Side-chain changes in a minibinder against a carboxymuconolactone decarboxylase family protein

The target was a carboxymuconolactone decarboxylase family protein from Alloalcanivorax xenomutans, and the binder was a 65-residue minibinder. All structures and binding effects here were predicted by computer, not measured.

Target sequence: MPRVFSLIHRNPRLFWGWLCFASRLMPWGRLPAPVREKIILRVAWNCRSRYEWAQHLEIALRIGVRDDEIVATTLFEDSIEVEHDRLLMRACDQLLQCKLIDETTWEALSRSYSDKEMIELVMLTGHYEMIAGVLINSGIEVEPAIEDVIQAFFRRLS

Starting binder: MLKYKEFSELSPEDKKKVKDLLEKMYNRVDRPFSPKDENYKEKMIEYHEEFYRNKKKIQEIFLKK

The two are predicted to dock like this:
């Protein structure tokens, strides 16, 4: 069980409400799992939550996100070659910076995602920003088994 | 118009540079974050500047020249 669960359970009232809500974003959301994990990785990287990023790198790898796709989520938006991923990362960045996705970006994403999925994208992004704050301020450490996965990932890049 | 390479298009040398930078950014051991630290403000400024400098270095590796 990831350490984040023990951390948040230190407030049991919030823990159970959080678990109910959060499970509808991950893993039981409607967004495709690769899209979901790319969004979470972007949020975690730019918020500089080492724990959130490491946990979701392991999950992204398990569901089949490629190493190059993971690297892309760490780049400045304009460096991302695959247009769909660039649009997703732009939307995440806009949500984190100013809470408003611009009309062009929203329209482009709406061609691929339903209204339900767009709501989920916004809520997923904000939720993981919030959790990054809890994780960073707690000083939580990445589990050794997850660190092994991270080190293997970096070894594969070179 | 400038375009960027995909990761798979990078030379082995450039892949190593990207890996080293990303790993450095992940393994940032400068911790916290104590407001009681006498050089806390300077640490926080450098922490943020280092992150963006490294992102910029990576971006430059991906540029098609």
């Amino acid at each position: 069980m990831p350490r984040v669960f023990s951390l948040i359970h230190r407030n049991p009232r919030l823990f159970w409400g959080w678990l109910c809500f959060a499970s509808r974003l991950m893993p039981w959301g409607r967004l495709p799992a690769p899209v979901r994990e790319k969004i979470i990785l972007r949020v975690a990287w730019n918020c500089r939550s080492r724990y959130e990023w490491a946990q979701h790198l392991e999950i992204a790898l398990r569901i089949g996100v490629r190493d190059d796709e993971i690297v892309a989520t760490t780049l400045f938006e304009d460096s991302i070659e695959v247009e769909h991923d660039r649009l997703l990362m732009r939307a995440c960045d806009q949500l984190l910076q100013c809470k408003l996705i611009d009309e062009t970006t929203w329209e482009a994403l709406s061609r691929s995602y339903s209204d339900k999925e767009m709501i989920e994208l916004v809520m997923l992004t904000g939720h993981y920003e919030m959790i990054a704050g809890v994780l960073i301020n707690s000083g939580i450490e990445v589990e050794p088994a997850i660190e092994d996965v991270i080190q293997a990932f970096f070894r594969r890049l070179s | 118009m400038l375009k960027y390479k995909e990761f798979s298009e990078l030379s082995p040398e450039d892949k190593k540079k990207v890996k080293d930078l990303l790993e450095k950014m992940y393994n940032r051991v400068d911790r916290p974050f104590s407001p009681k630290d006498e050089n806390y403000k300077e640490k926080m400024i450098e922490y943020h500047e280092e992150f963006y400098r490294n992102k910029k270095k990576i971006q430059e590796i991906f540029l098609k020249k």

The starting design met the target with two helices and an N-terminal loop. On the first helix, Leu22 and Met25 lay against target Trp45, while Tyr26 sat among target Arg50, Trp53, Ala54, Ile150 and Phe154. The second helix ran along target Trp45, Arg48, Leu75 and Phe76, and the loop reached target Asp68, Asp78, Ser79, Glu81 and Leu157. Each trial mutated the best design so far, which was replaced only when a variant improved on it.

Trial 1. Y4A and E23L changed the binder's loop residue Tyr4, which touched target Asp78 and Ser79, and first-helix Glu23, which touched target Phe154. Predicted affinity stayed about level with the starting design. Ala4 met target Ser79 and Glu81, and Leu23 still met Phe154, suggesting that neither original side chain was essential.

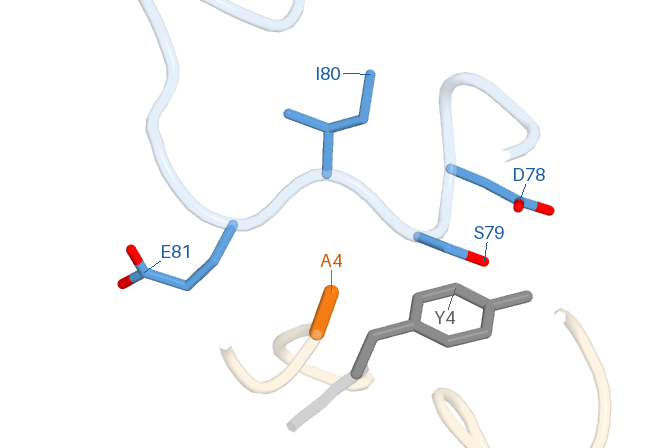
Y4A near target Asp78, Ser79 and Glu81, with the old side chain gray, the new one orange and target residues blue. Here and below, any dashes link polar atoms that lie close in one sampled model; some don't hold up in repeat predictions, and the text doesn't count them.

Trial 2. V29L lengthened a residue in the loop between the helices that had no stable contact with the target. Compared with the starting design, this binder showed a gain in predicted affinity, and V29L was carried forward. Leu29 reached target Trp45, Arg48 and Arg50, while binder Arg31 gained hydrogen bonds to the target backbone. Leucine's extra carbon probably let it cover the tryptophan ring and the arginines' nonpolar stems.

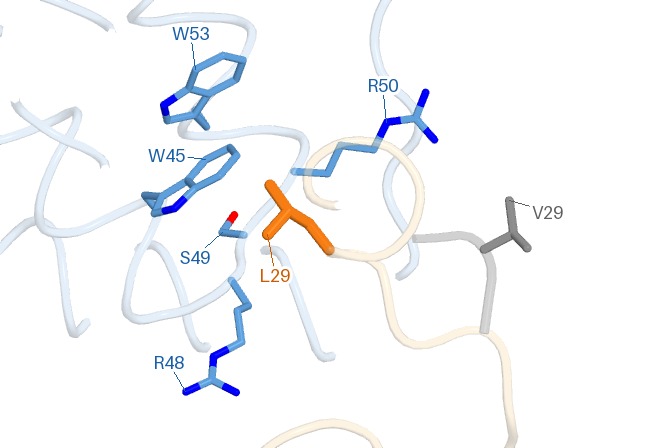
V29L near target Trp45, Arg48 and Arg50, with the old binder laid onto the new pose.

Trial 3. Y4F removed the hydroxyl from Tyr4, beside target Asp78 and Ser79. In the model, the binder appeared to bind about as tightly as the best design so far. Phe4 kept both contacts, so the hydroxyl probably added little.

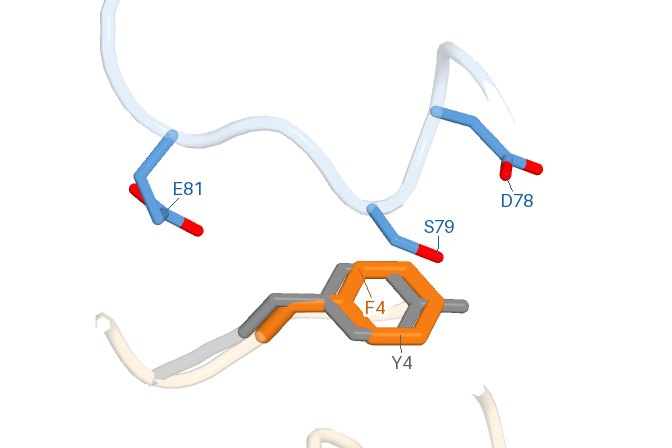
Y4F beside target Asp78 and Ser79.

Trial 4. E23L, next to target Phe154, was paired with Q59K on the second helix, where Gln59 touched target Phe76 and hydrogen-bonded to Asp78 and Ser79. The modelled complex was about as stable as before. Leu23 kept its contact, and Lys59 formed a salt bridge with target Asp78, perhaps merely replacing the lost hydrogen bonds.

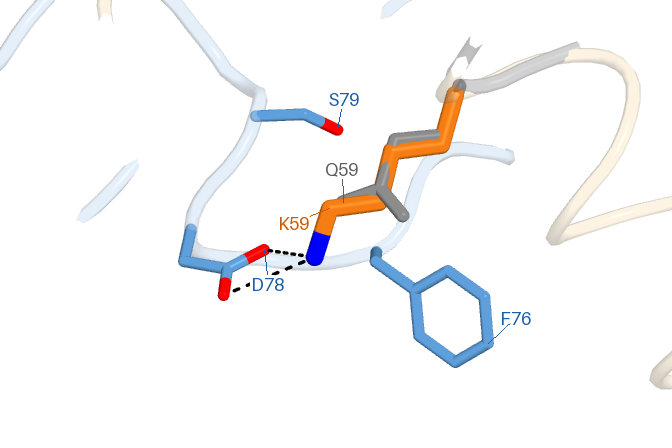
Q59K beside target Phe76, Asp78 and Ser79.

Trial 5. K16R changed a first-helix lysine resting against target Ser158. This binder was predicted to bind about as strongly as the best design so far. Arg16 preserved the charge and the contact but found no new partner.

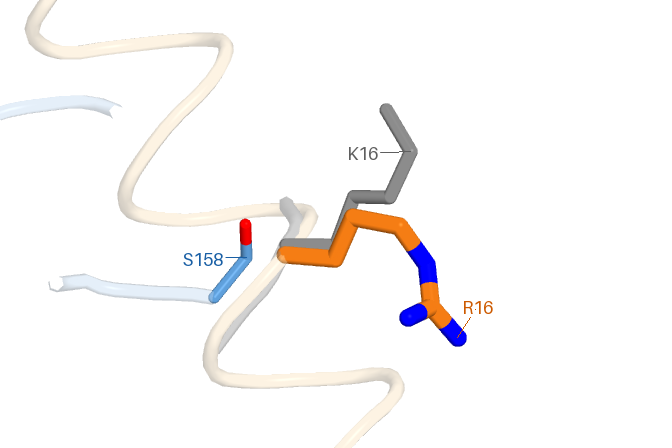
K16R beside target Ser158.

Trial 6. F7M replaced a ring in the N-terminal loop that lay against target Asp68 and Leu157. The mutation seemed not to matter for predicted binding. Met7 reached the same residues, suggesting that a flexible nonpolar chain could stand in for the ring.

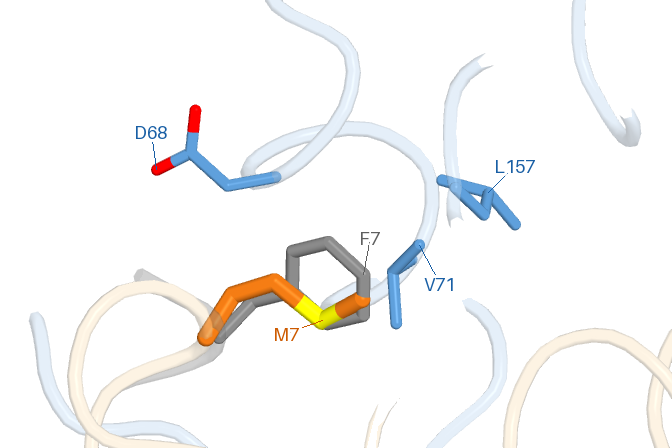
F7M near target Asp68, Val71 and Leu157.

Trial 7. K16R and E23M altered first-helix contacts with target Ser158 and Phe154, respectively. Computed affinity held roughly level. Both contacts survived. Like leucine before it, a nonpolar methionine beside the target's ring brought no evident benefit.

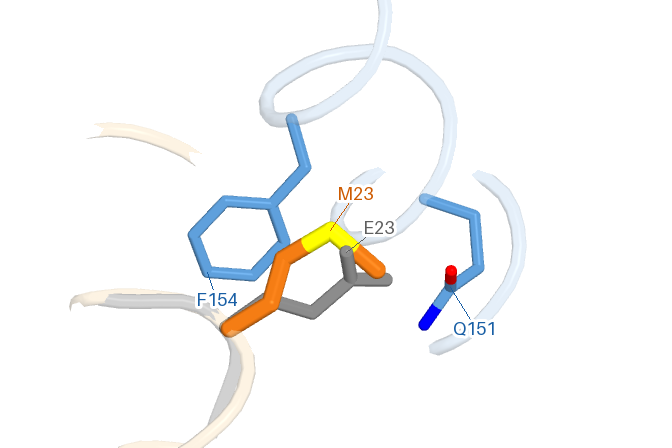
E23M near target Gln151 and Phe154.

Trial 8. F7M, beside target Asp68 and Leu157, was combined with K55W on the second helix, where Lys55 touched target Phe76 near the positive Arg42. Against the best design so far, the variant showed a large loss of predicted affinity. Trp55 contacted target Trp45, Leu75 and Phe76 and hydrogen-bonded to the Thr74 backbone, but Met7 only grazed the target and binder Gln59 lost its bond to target Ser79. Since F7M alone was tolerated, suspicion fell on the bulky tryptophan or the combination, which may have disturbed the fit elsewhere.

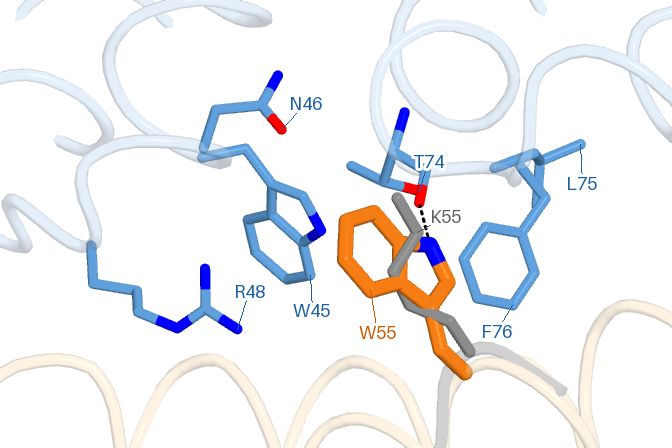
K55W near target Trp45, Thr74, Leu75 and Phe76.

Trial 9. R31V removed an arginine in the connecting loop that touched target Ile136 and hydrogen-bonded to the backbone of Cys47 and Arg48. The binder appeared to bind about as tightly in the prediction. Val31 made no lasting contact, but binder Asp30 gained a hydrogen bond to the target Arg50 backbone, possibly compensating.

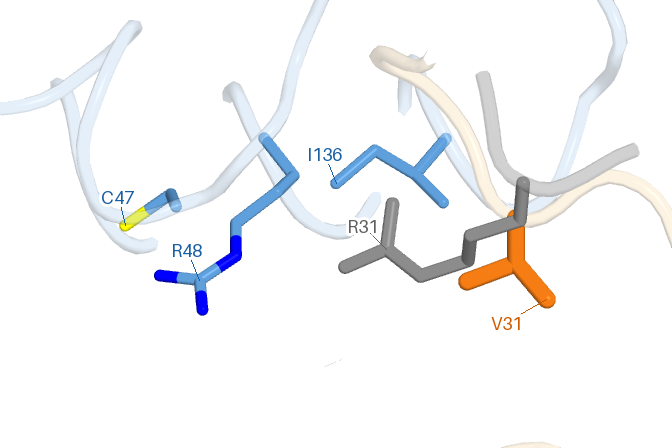
R31V near target Cys47, Arg48 and Ile136.

Trial 10. Y52R replaced a second-helix ring lying against target Phe76. It left the computed stability of the complex essentially unchanged. Arg52 only brushed Phe76, so that aromatic pairing probably contributed little.

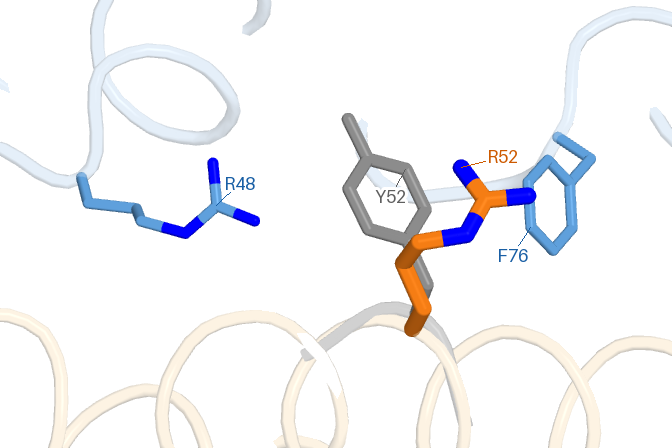
Y52R near target Arg48 and Phe76.

Trial 11. Y4F, beside target Asp78 and Ser79, came with H48T on the second helix, where binder His48 hydrogen-bonded to target Arg48. This binder was expected to bind about as strongly as the best design so far. Phe4 kept its contacts and Thr48 kept the hydrogen bond, so a smaller polar group apparently sufficed.

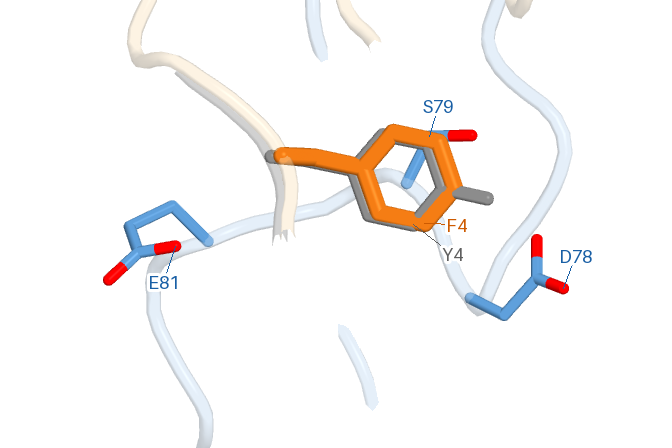
Y4F near target Asp78, Ser79 and Glu81.

Trial 12. K19N and Y52F changed first-helix Lys19, which lay along target Phe154, Leu157 and Ser158, and Tyr52, which met target Phe76. The pair seemed to hurt predicted binding and was dropped. Both positions kept their contacts, and Asn19 added a hydrogen bond to the target Phe154 backbone, though binder Lys16 lost target Ser158. Because position 52 had tolerated arginine, shortening and neutralizing Lys19 was the likelier cause, but neither mutation was tested alone.

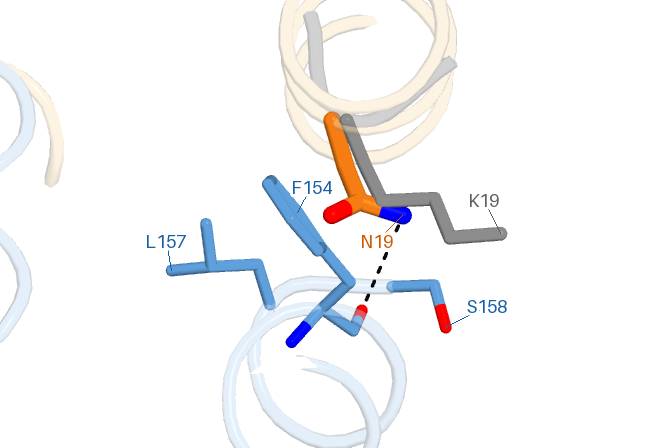
K19N beside target Phe154, Leu157 and Ser158.

Trial 13. F51M replaced a second-helix ring touching target Trp45 and Arg48. Predicted affinity remained about level. Met51 kept only the Arg48 contact, suggesting that this ring's contact with Trp45 was dispensable.

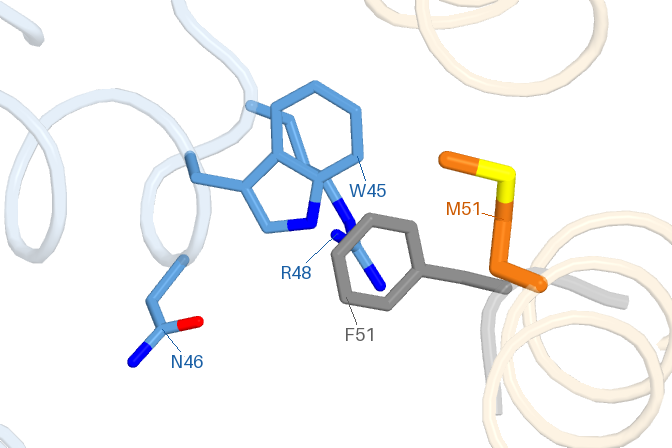
F51M near target Trp45 and Arg48.

Trial 14. K15R on the first helix and K56H on the second changed lysines that only skimmed target Leu157 and Phe76, respectively. The variant showed no real change in computed affinity. Arg15 stayed marginal, while His56 settled against Phe76, probably too peripheral a contact to matter.

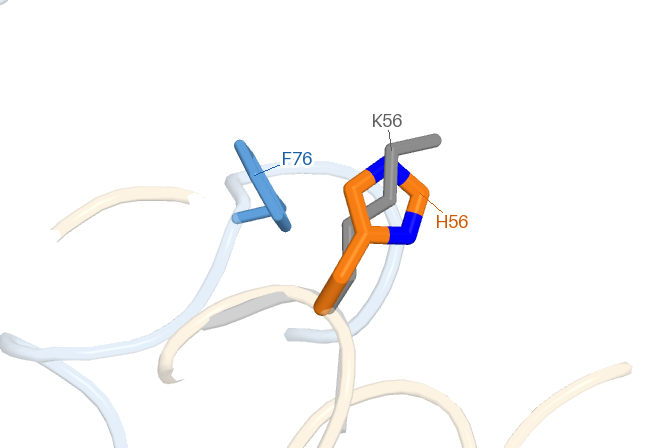
K56H beside target Phe76.

Trial 15. Y26L and K55S shrank Tyr26, which sat in the patch around target Trp53 and hydrogen-bonded to Arg50 and Glu147, and Lys55, beside target Phe76. The modelled binder appeared to hold on about as tightly. Leu26 lost target Ala54 and Glu147 but kept the other neighbors, and Ser55 still touched Phe76. Nonpolar coverage may have been what mattered at position 26, although the two mutations could have offset each other.

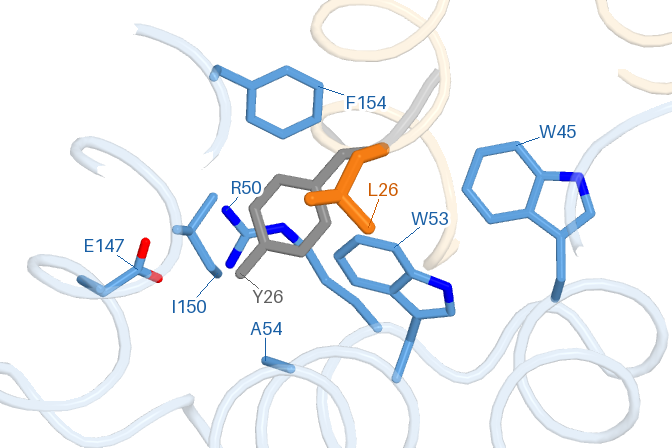
Y26L among target Trp45, Arg50, Trp53, Ile150 and Phe154.

Trial 16. K55R changed the lysine touching target Phe76 near Arg42. The predicted stability of the complex hardly moved. Arg55 added hydrogen bonds to target Asn46 and the Thr74 backbone, plus contact with Leu75, but remained near the like charge of Arg42. As with tryptophan, extra contacts here did not bring improvement.

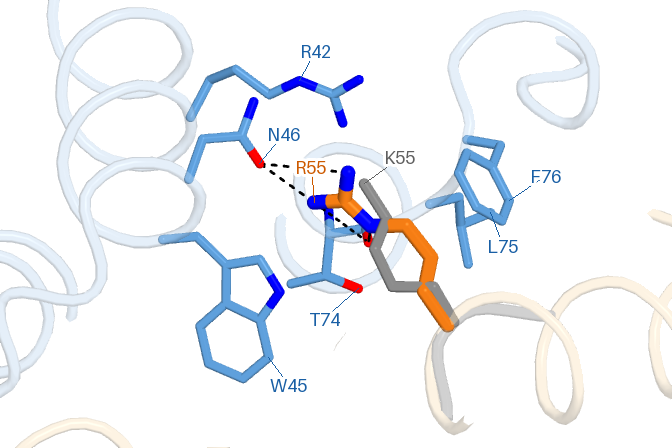
K55R near target Arg42, Asn46, Thr74 and Phe76.

Trial 17. E6S and R31P changed two loop residues: Glu6, against target Glu81, and Arg31, which touched target Ile136 and bonded to the Cys47 and Arg48 backbone. This binder was predicted to bind more strongly than the best design so far, and both mutations were carried forward. Ser6 and Pro31 made only faint contact, but binder Leu29 gained target Ser49, and binder Asp30 hydrogen-bonded to the backbone of target Arg48 and Arg50. Proline may have stiffened the loop in a useful shape, and serine removed a negative charge near an acidic surface. Neither could be credited separately.

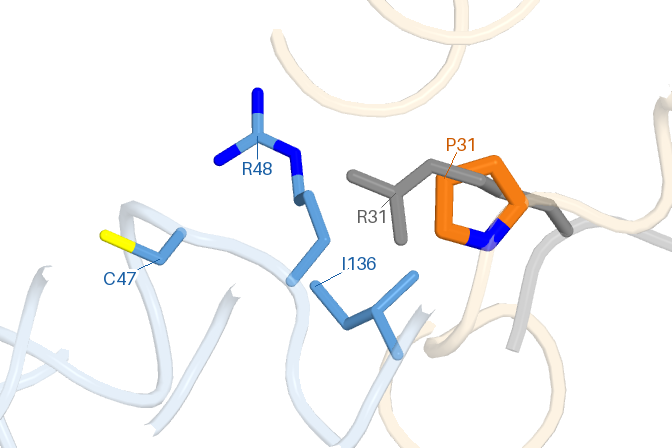
R31P near target Cys47, Arg48 and Ile136.

Trial 18. K19R changed the lysine lying along target Phe154, Leu157 and Ser158. It seemed to make little difference to predicted binding. Arg19 kept all three partners, now hydrogen-bonding to Ser158, consistent with a long, positive side chain suiting this spot.

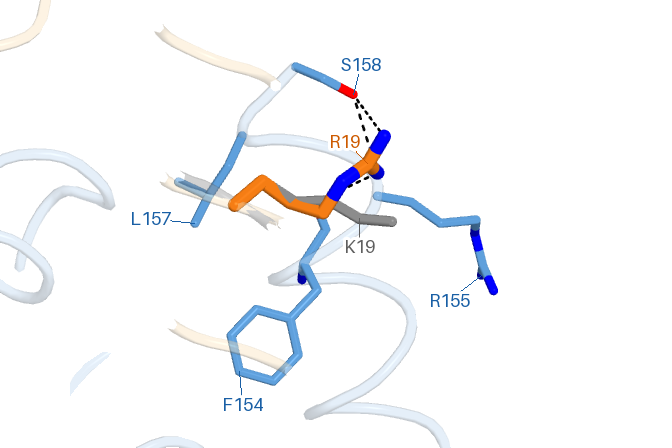
K19R beside target Phe154, Leu157 and Ser158.

Trial 19. K56T shortened a lysine that, in the best design so far, rested against target Phe76. Computed affinity stayed about level. Thr56 nearly lost the contact, again suggesting a peripheral position.

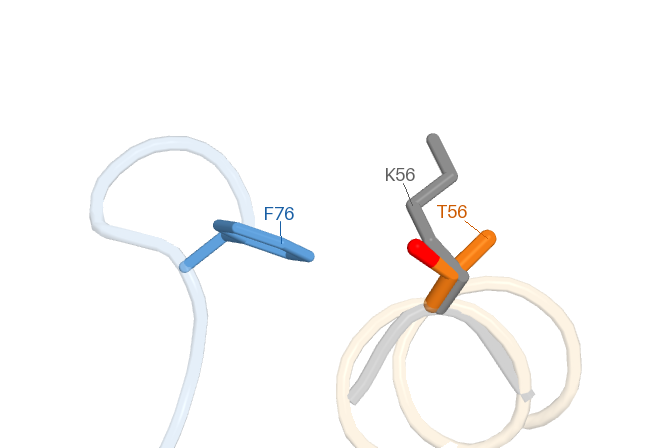
K56T beside target Phe76.

The best design overall came from trial 17 and carried E6S, V29L and R31P. It was predicted to bind far better than the start, with a confidently modelled interface.

Final binder: MLKYKSFSELSPEDKKKVKDLLEKMYNRLDPPFSPKDENYKEKMIEYHEEFYRNKKKIQEIFLKK

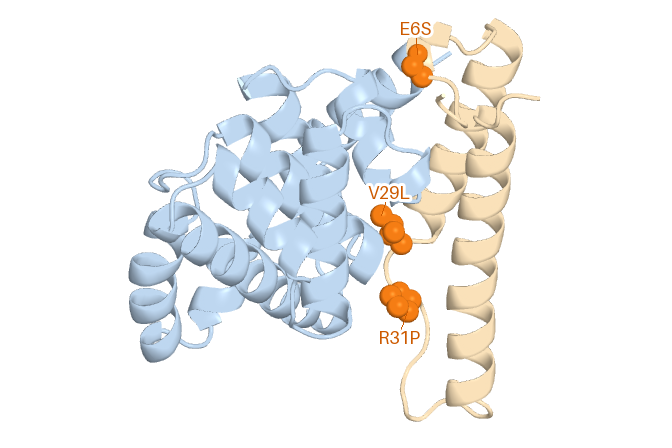
The final complex, with the target pale blue, the binder pale orange and the changed side chains as orange spheres.

The predictions favored a binder whose connecting loop fitted closely against target Trp45 and the stretch from Arg48 to Arg50. Leucine at binder position 29 gave the only gain traced to one mutation. Proline at 31 with serine at 6 improved on it, accompanied by hydrogen bonds from binder Asp30 to the target backbone.

The helices supplied the remaining core. Binder Leu22, Met25 and Phe62, never varied, provided nonpolar contact around target Trp45 and Leu75. Positions 26 and 51, like loop position 7, accepted either aromatic or aliphatic side chains, while 48 and 59 accepted other polar partners. Positions 4, 16, 23, 52 and 56 were permissive among the residues tried.

The predictions favored keeping lysine or arginine at 19, and avoiding tryptophan at 55 and asparagine at 19, though both warnings came from double mutants. Adding a hydrogen bond or salt bridge along the helices was not in itself enough to raise predicted affinity.